Substitutions in a minibinder against bleomycin resistance protein

The starting design was a helical minibinder of 70 residues, which could not be placed with confidence on its target, bleomycin resistance protein. All structures and outcomes here were predicted computationally, and none was tested by experiment.

Target sequence: MVNAAVTFGQPSPILRIFDDEKAREFYCHFLGFRLVWEHRFEPGLPLYAEVERAGLRLHLSGHHGDACPGSTVFVRMTGIRAFQAELLARNYGFARPGIEALPWGLVMEIADPFGNRLRFCEETPEA

Starting design: NEDEYMDYLLDNLFAYYKPIAKEIKKIVKKYKGDFKLLREKLYEYLEKNVDEKELDDFKDAIEFFLYQFQ

Here is the predicted structure of the unmutated complex.
């Protein structure tokens, strides 16, 4: 009998949404995520979906109790200035992504339509 | 500006119920500047106009909105 070891994969943060079309516009069309799958228990019930880009997976849920509104996700990344330029070129709504220099790196925080925030950080190499 | 962002956020939080979003915006405009009274008036409206099974979703939206603009 082979013993099974417990392993954990990377987590997929669950973010509260309030409209599926607005969520798709922001995450897929603006941020460039692809829709991996989506689900509704019945027509008219809230959406639950997974989106992915470059290894970052998020769940988007319209269900009460799955996530609180206004969550923040901290995401380490590389290429933050290229990402900023891409987002500025798409010119989405109230999104005005700026890069801020902090002790630990370059940070760009972007709010979705529902007040969730994605805090992207390209860490400063140690000197 | 702040008023435009407040309207934008409310429209997104209440996207499924445009008549509710419209009334919520009126209440916010009328009682902006007195957060205790604003909260009371928002809950008063919701308790009269929202089915109990949906009330938790609307409370989530309202409390998040109030937190942003205290």
């Amino acid at each position: 009998m082979v013993n099974a070891a417990v392993t954990f994969g990377q987590p997929s943060p669950i973010l509260r949404i309030f409209d599926d079309e607005k969520a798709r516009e922001f995450y897929c069309h603006f941020l460039g995520f692809r829709l991996v799958w989506e689900h509704r228990f019945e027509p008219g019930l809230p959406l639950y979906a997974e989106v992915e880009r470059a290894g970052l997976r998020l769940h988007l849920s319209g269900h009460h109790g799955d996530a609180c509104p206004g969550s923040t996700v901290f995401v380490r990344m590389t290429g933050i200035r290229a990402f900023q330029a891409e987002l500025l070129a798409r010119n989405y709504g109230f999104a005005r992504p700026g890069i801020e220099a902090l002790p630990w790196g370059l940070v760009m925080e972007i709010a979705d339509p529902f007040g969730n925030r994605l805090r992207f950080c390209e860490e400063t190499p140690e000197a | 500006n702040e008023d435009e962002y407040m309207d934008y956020l409310l429209d997104n939080l209440f996207a499924y119920y445009k008549p509710i979003a419209k009334e919520i915006k009126k209440i916010v405009k009328k009682y902006k500047g007195d957060f205790k009274l604003l909260r009371e008036k928002l809950y008063e409206y919701l308790e009269k106009n929202v089915d109990e099974k949906e009330l938790d979703d609307f409370k989530d939206a309202i409390e998040f909105f109030l937190y942003q603009f205290q």

Each trial was made from, and compared with, the parent sequence, meaning the best design up to that point. Residues belong to the binder unless identified as the target's.

Trial 1. E4->L, N12->Q and L13->H in helix 1 were combined with A61->V in helix 4. Without a reliable pose, the original residues had no assignable contacts. The result was a predicted loss, and placement remained uncertain.

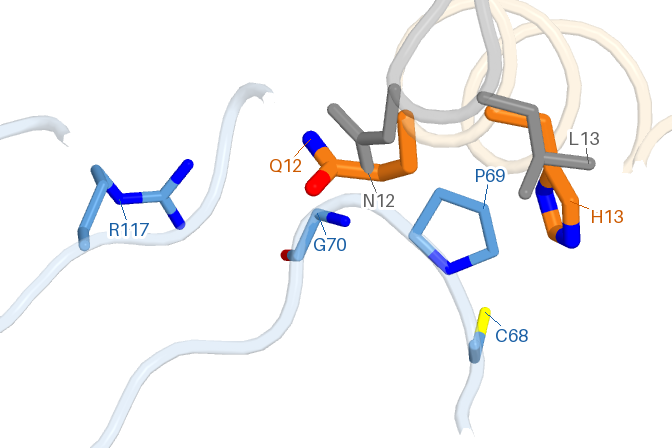
N12->Q and L13->H near target C68, P69, G70 and R117, with the old binder laid onto the new pose (old side chains gray, new ones orange, target residues blue). Here and below, any dashes link polar atoms that lie close in one sampled model; the text goes by what most predictions agree on, which may be fewer bonds.

Trial 2. Y8->L exchanged an aromatic ring in helix 1 for a smaller aliphatic side chain. The variant was expected to be a weaker binder. Neither sequence had a dependable pose to explain why.

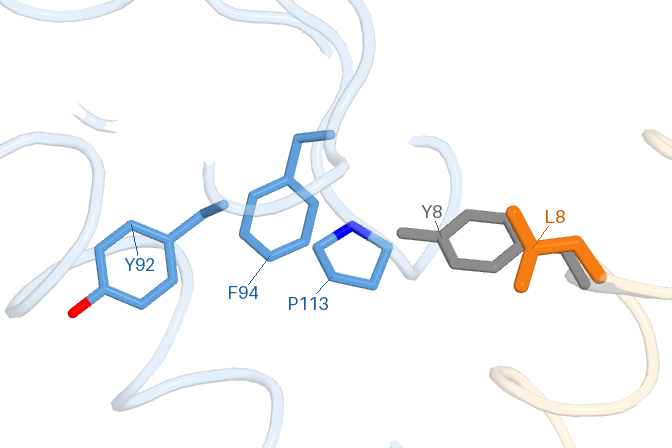
Y8->L with target Y92, F94 and P113.

Trial 3. Y8->W, N12->I and L13->P altered helix 1, and D56->G altered helix 4. A predicted loss followed, with the pose still unresolved. Proline and glycine tend to destabilize helices and may have contributed.

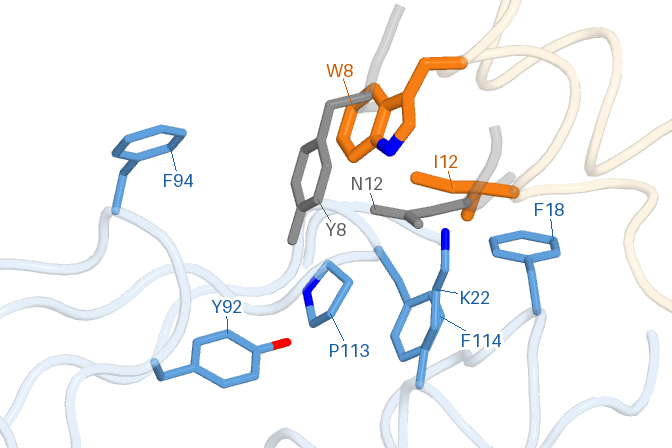
N12->I and Y8->W with target F18, K22, Y92, F94, P113 and F114.

Trial 4. E4->Y and L9->V in helix 1 accompanied A15->P in the following loop and F35->R in helix 3. Together they gave a predicted loss. No reliable interface emerged to suggest a cause.

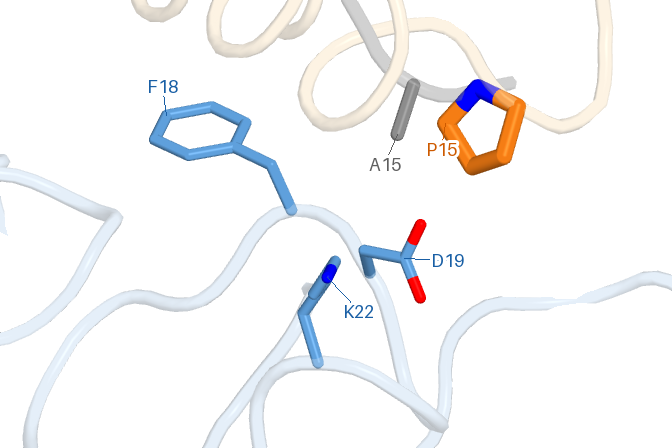
A15->P with target F18, D19 and K22.

Trial 5. E2->D, Y16->P, Y45->F and A61->Y changed helix 1, the loop, helix 3 and helix 4, respectively. This design was expected to be a weaker binder. Its placement was also uncertain, and the starting design remained the parent sequence.

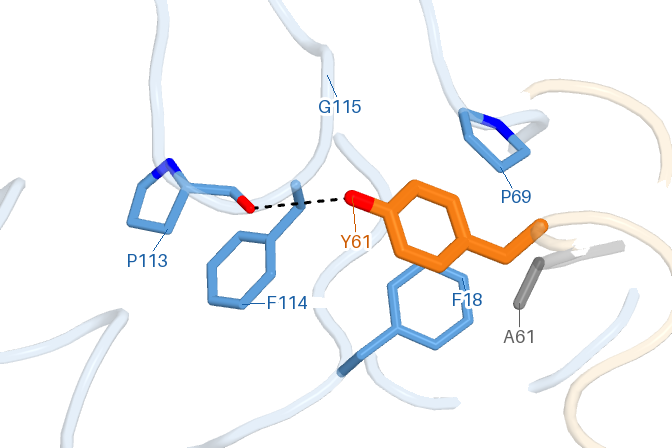
A61->Y with target F18, P69, P113, F114 and G115.

Trial 6. A15->S added a hydroxyl to the loop after helix 1. It brought a predicted gain and entered the parent sequence. The binder now had a defined pose, in which S15 hydrogen-bonded to target D19 and lay against target D19 and K22. A small hydrogen-bond donor probably suited this charged patch better than a methyl group did.

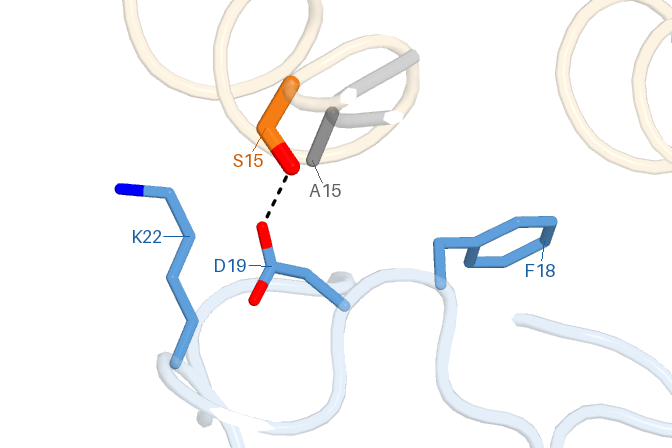
A15->S with target F18, D19 and K22.

Trial 7. E54->L replaced a helix 4 glutamate that had no persistent contact with the target. Predicted binding was essentially unchanged, and the substitution was not kept. Leucine found no steady partner either, consistent with a position outside the interface.

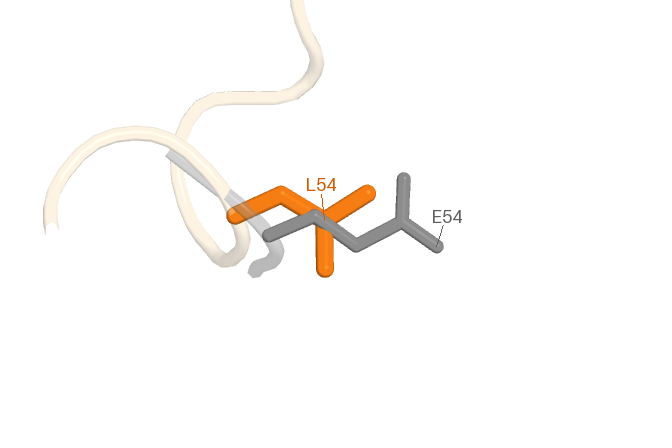
E54->L, with no target residue near enough to draw.

Trial 8. L9->V shortened a helix 1 side chain that rested against target F114. The predicted loss was large. The binder could no longer be placed reliably, suggesting that leucine's reach toward the aromatic ring, or its greater helix propensity, mattered.

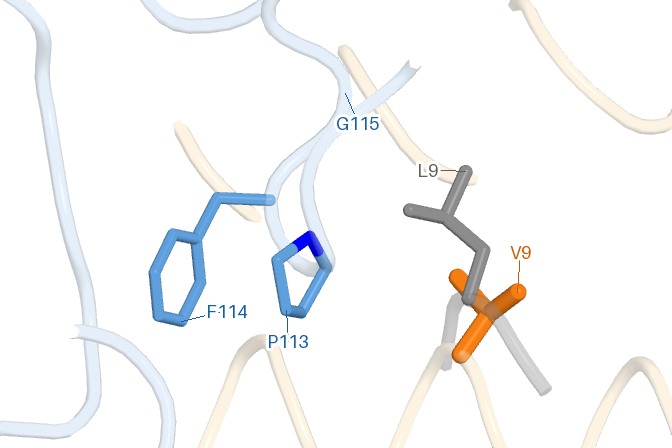
L9->V with target P113, F114 and G115.

Trial 9. L13->I, S15->E, D60->H and A61->L were made together. L13 had touched target F18 and F114, and A61 target F18. S15 had hydrogen-bonded to target D19, while D60 had formed a salt bridge with target R16 and a hydrogen bond with target H64. The variant was expected to be a much weaker binder. Its pose was uncertain; loss of the salt bridge and repulsion between E15 and target D19 were plausible causes, but neither was isolated.

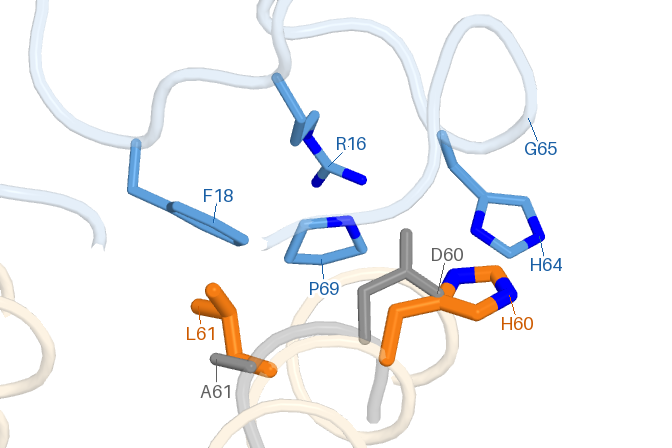
D60->H and A61->L with target R16, F18, H64, G65 and P69, the variant laid onto the earlier design's pose.

Trial 10. Y16->V replaced a loop tyrosine that lay against target D19 and hydrogen-bonded to the backbone of target D20. There was no clear predicted gain or loss, so the parent sequence stood. Valine only grazed target F18 and D19, implying that the tyrosine's hydrogen bond was dispensable.

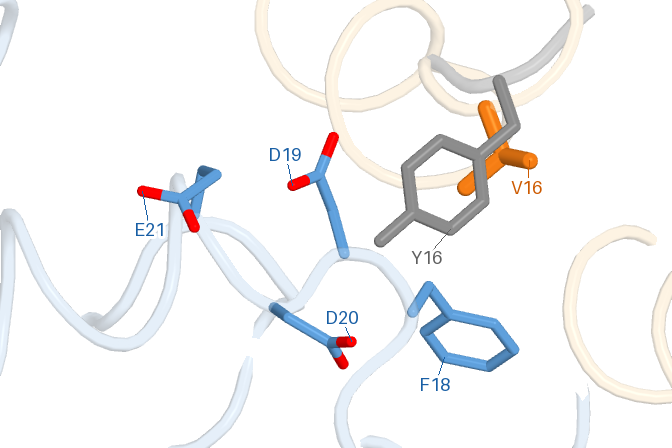
Y16->V with target F18, D19, D20 and E21.

Trial 11. The substitutions were Y8->F, N12->Y, L13->V and F64->Y. Y8 had contacted target F94, L13 target F18 and F114, and F64 target P69, G70 and G115. N12 had hydrogen-bonded to target K22 and the backbone of target P113. A large predicted loss resulted, leaving no dependable pose. Removing the amide of N12 or shortening L13 may have contributed, although the effects could not be separated.

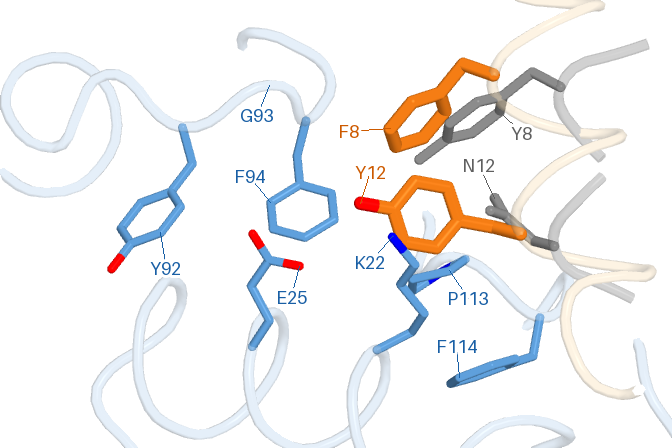
N12->Y and Y8->F with target K22, E25, Y92, G93, F94, P113 and F114.

Trial 12. Y16->V was combined with E23->D in helix 2, F35->L in helix 3 and Q68->N in helix 4. Of the old residues, only Y16 had steadily touched the target, at its D19 and D20. The combination produced a large predicted gain and became the parent sequence. V16 brushed target D19, and N68 brushed target G115. Elsewhere, E4 met target F94, N12 met target F114, and F64 exchanged target G70 and G115 for target R16. Since Y16->V alone had been neutral, the gain probably required other members of the set, perhaps through a subtle repositioning of the helices.

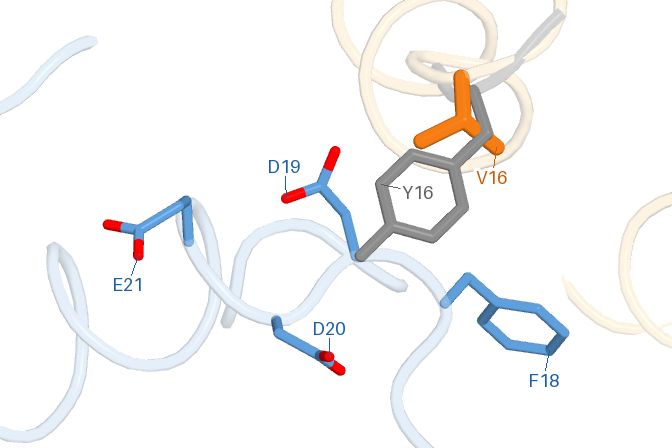
Y16->V with target F18, D19, D20 and E21.

Trial 13. S15->A, E54->Y, A61->I and N68->Q were introduced. S15 had hydrogen-bonded to target D19, A61 had touched target F18, N68 had skimmed target G115, and E54 had lacked a steady partner. A much weaker binder was expected. The pose became unreliable, possibly because the serine hydroxyl gained in trial 6 was gone, or because isoleucine crowded target F18.

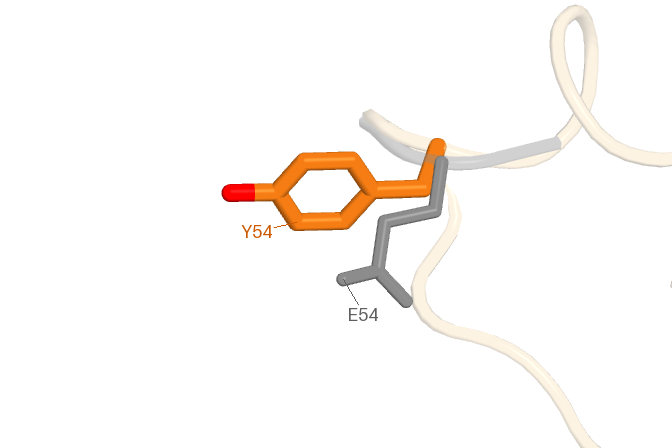
E54->Y, with the variant laid onto the earlier design's pose and no target residue near enough to draw.

Trial 14. This trial combined E4->D, L9->E, D11->E and D60->A. E4 had contacted target F94, L9 target F114, and D11, marginally, target K22; D60 had engaged target R16, F18 and H64. The outcome was a large predicted loss, with placement uncertain. A charge beside target F114 and removal of the salt bridge to target R16 were both likely liabilities.

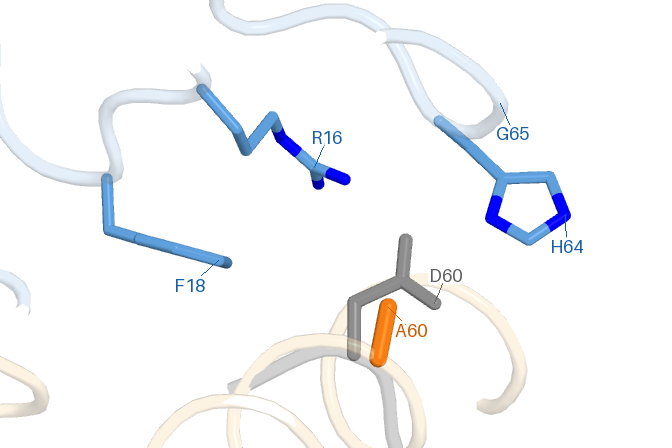
D60->A with target R16, F18, H64 and G65, the variant laid onto the earlier design's pose.

Trial 15. D3->E, L10->G, F58->V and A61->L changed helices 1 and 4. Among these positions, only A61 had a steady contact, with target F18. The set gave a large predicted loss and no trustworthy pose. Glycine may have loosened helix 1, or leucine may have been too bulky at position 61.

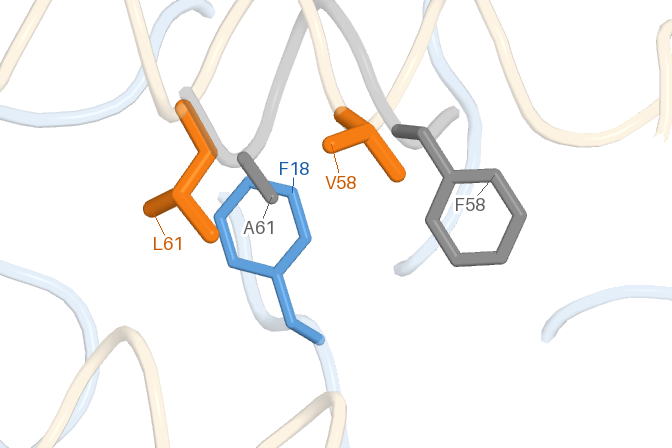
A61->L and F58->V with target F18.

Trial 16. L66->I altered a helix 4 residue with no lasting target contact. The variant was expected to be a much weaker binder. I66 also stayed off the interface, but F64 left target R16, F18 and C68 for target G70 and G115. The effect therefore appeared indirect, perhaps arising from how helix 4 sat in this particular sequence.

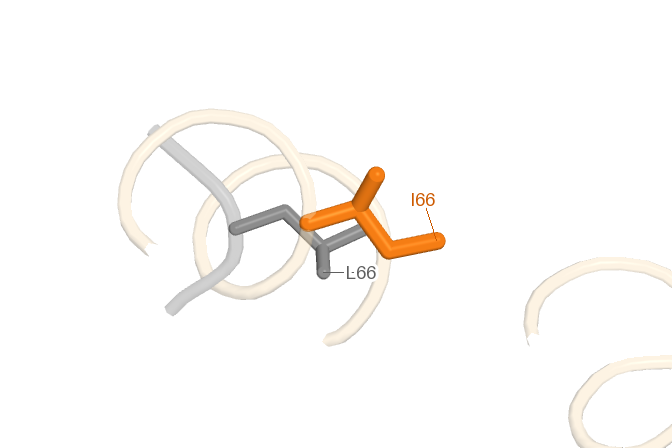
L66->I, with no target residue near enough to draw.

Trial 17. E4->L, N12->L, D56->I and D60->H replaced polar interface residues. E4 had touched target F94, N12 target K22, P113 and F114, D56 target H64, and D60 target R16, F18 and H64. The predicted loss was large, and the pose was unresolved. Disruption of the hydrogen bonds of N12 and the salt bridge of D60 offered a possible explanation.

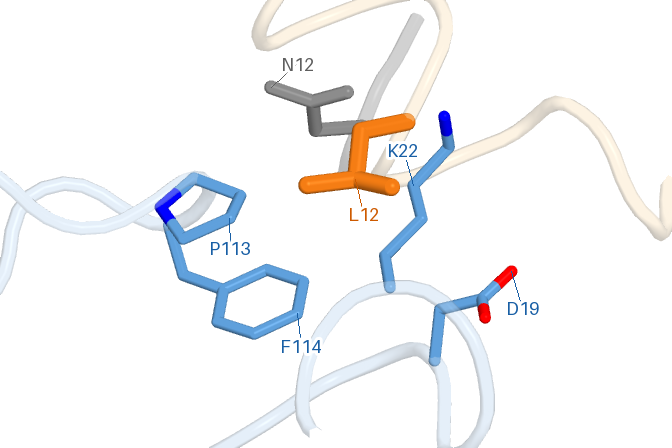
N12->L with target D19, K22, P113 and F114, the variant laid onto the earlier design's pose.

Trial 18. Y5->L and Y8->R were joined by D56->Y and F64->Y. Y5 and Y8 had rested on target F94, D56 on target H64, and F64 on target R16, F18, C68 and P69. This design was expected to be a far weaker binder. It lacked a reliable placement, perhaps partly because the aromatic rings around target F94 had been removed.

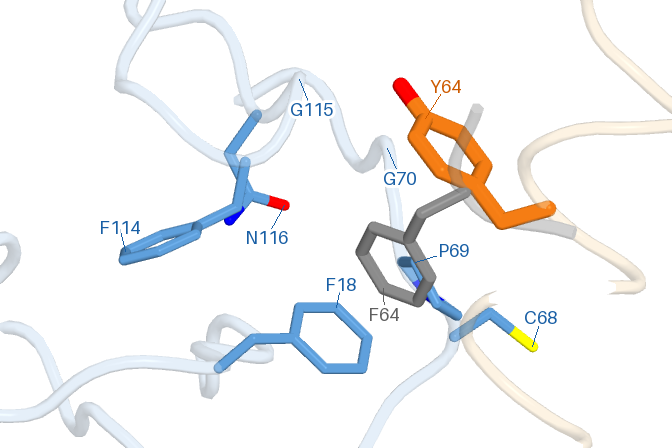
F64->Y with target F18, C68, P69, G70, F114, G115 and N116.

Trial 19. D3->E, F58->L, F64->Y and L66->I were made together. Only F64 had steady contacts, with target R16, F18, C68 and P69. The result was a predicted gain, and all the substitutions were kept. Y64 preserved those contacts and added a hydrogen bond to the backbone of target C68. That bond may have helped, but F64->Y was never tested alone and had also appeared in the losses of trials 11 and 18. The contacts did not explain why L66->I was now tolerated.

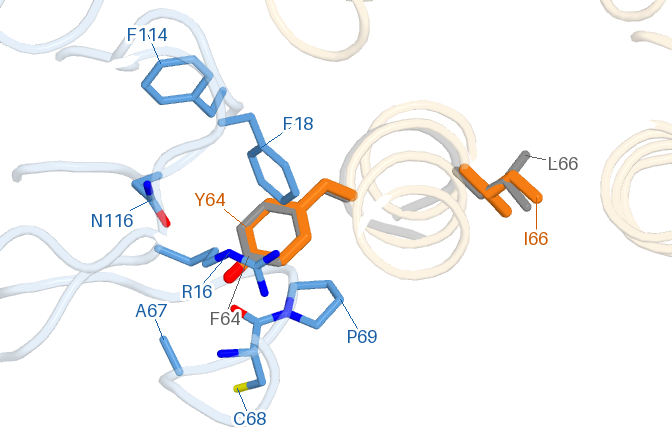
F64->Y and L66->I with target R16, F18, A67, C68, P69, F114 and N116.

The best design came from trial 19 and carried D3->E, A15->S, Y16->V, E23->D, F35->L, F58->L, F64->Y, L66->I and Q68->N. Its interface was modelled with confidence, and it was expected to be a much stronger binder than the starting design.

Final design: NEEEYMDYLLDNLFSVYKPIAKDIKKIVKKYKGDLKLLREKLYEYLEKNVDEKELDDLKDAIEYFIYNFQ

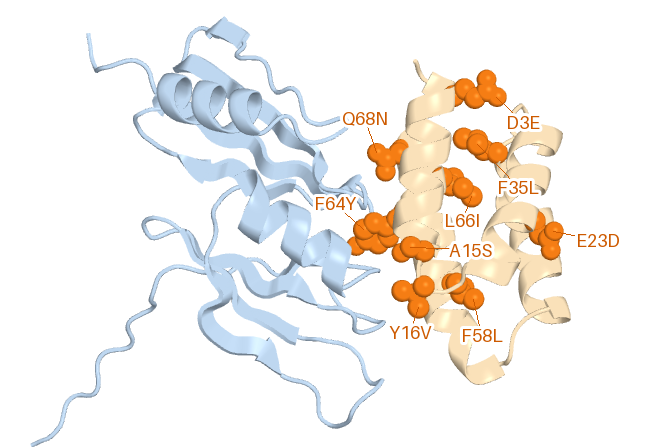
The final complex, with the target pale blue, the binder pale orange and side chains that differ from the start shown as orange spheres.

Overall, the predictions favored hydrophobic contact with the target's phenylalanines, supported by specific polar bonds. On helix 1, this meant aromatic Y5 and Y8 against target F94, leucine at position 9 against target F114, and leucine at position 13 against target F18 and F114. The amide of N12 bonded to target K22 and the backbone of target P113, and serine at loop position 15 bonded to target D19. On helix 4, the favored arrangement placed acidic D56, D57 and D60 beside target R16 and H64, a small A61 against target F18, and an aromatic ring at position 64 beside target C68 and P69, with Y67 on target P69 and G70.

Among these positions, single substitutions supported S15, L9 and, without a defined pose, Y8; the other preferences rested on contacts or combined changes. The predictions disfavored shortening L9, as well as every combination that replaced N12, L13 or D60, enlarged A61, or put proline or glycine in a helix. They also argued against treating residues outside the interface as freely exchangeable, since the outcome with L66->I depended on the surrounding sequence.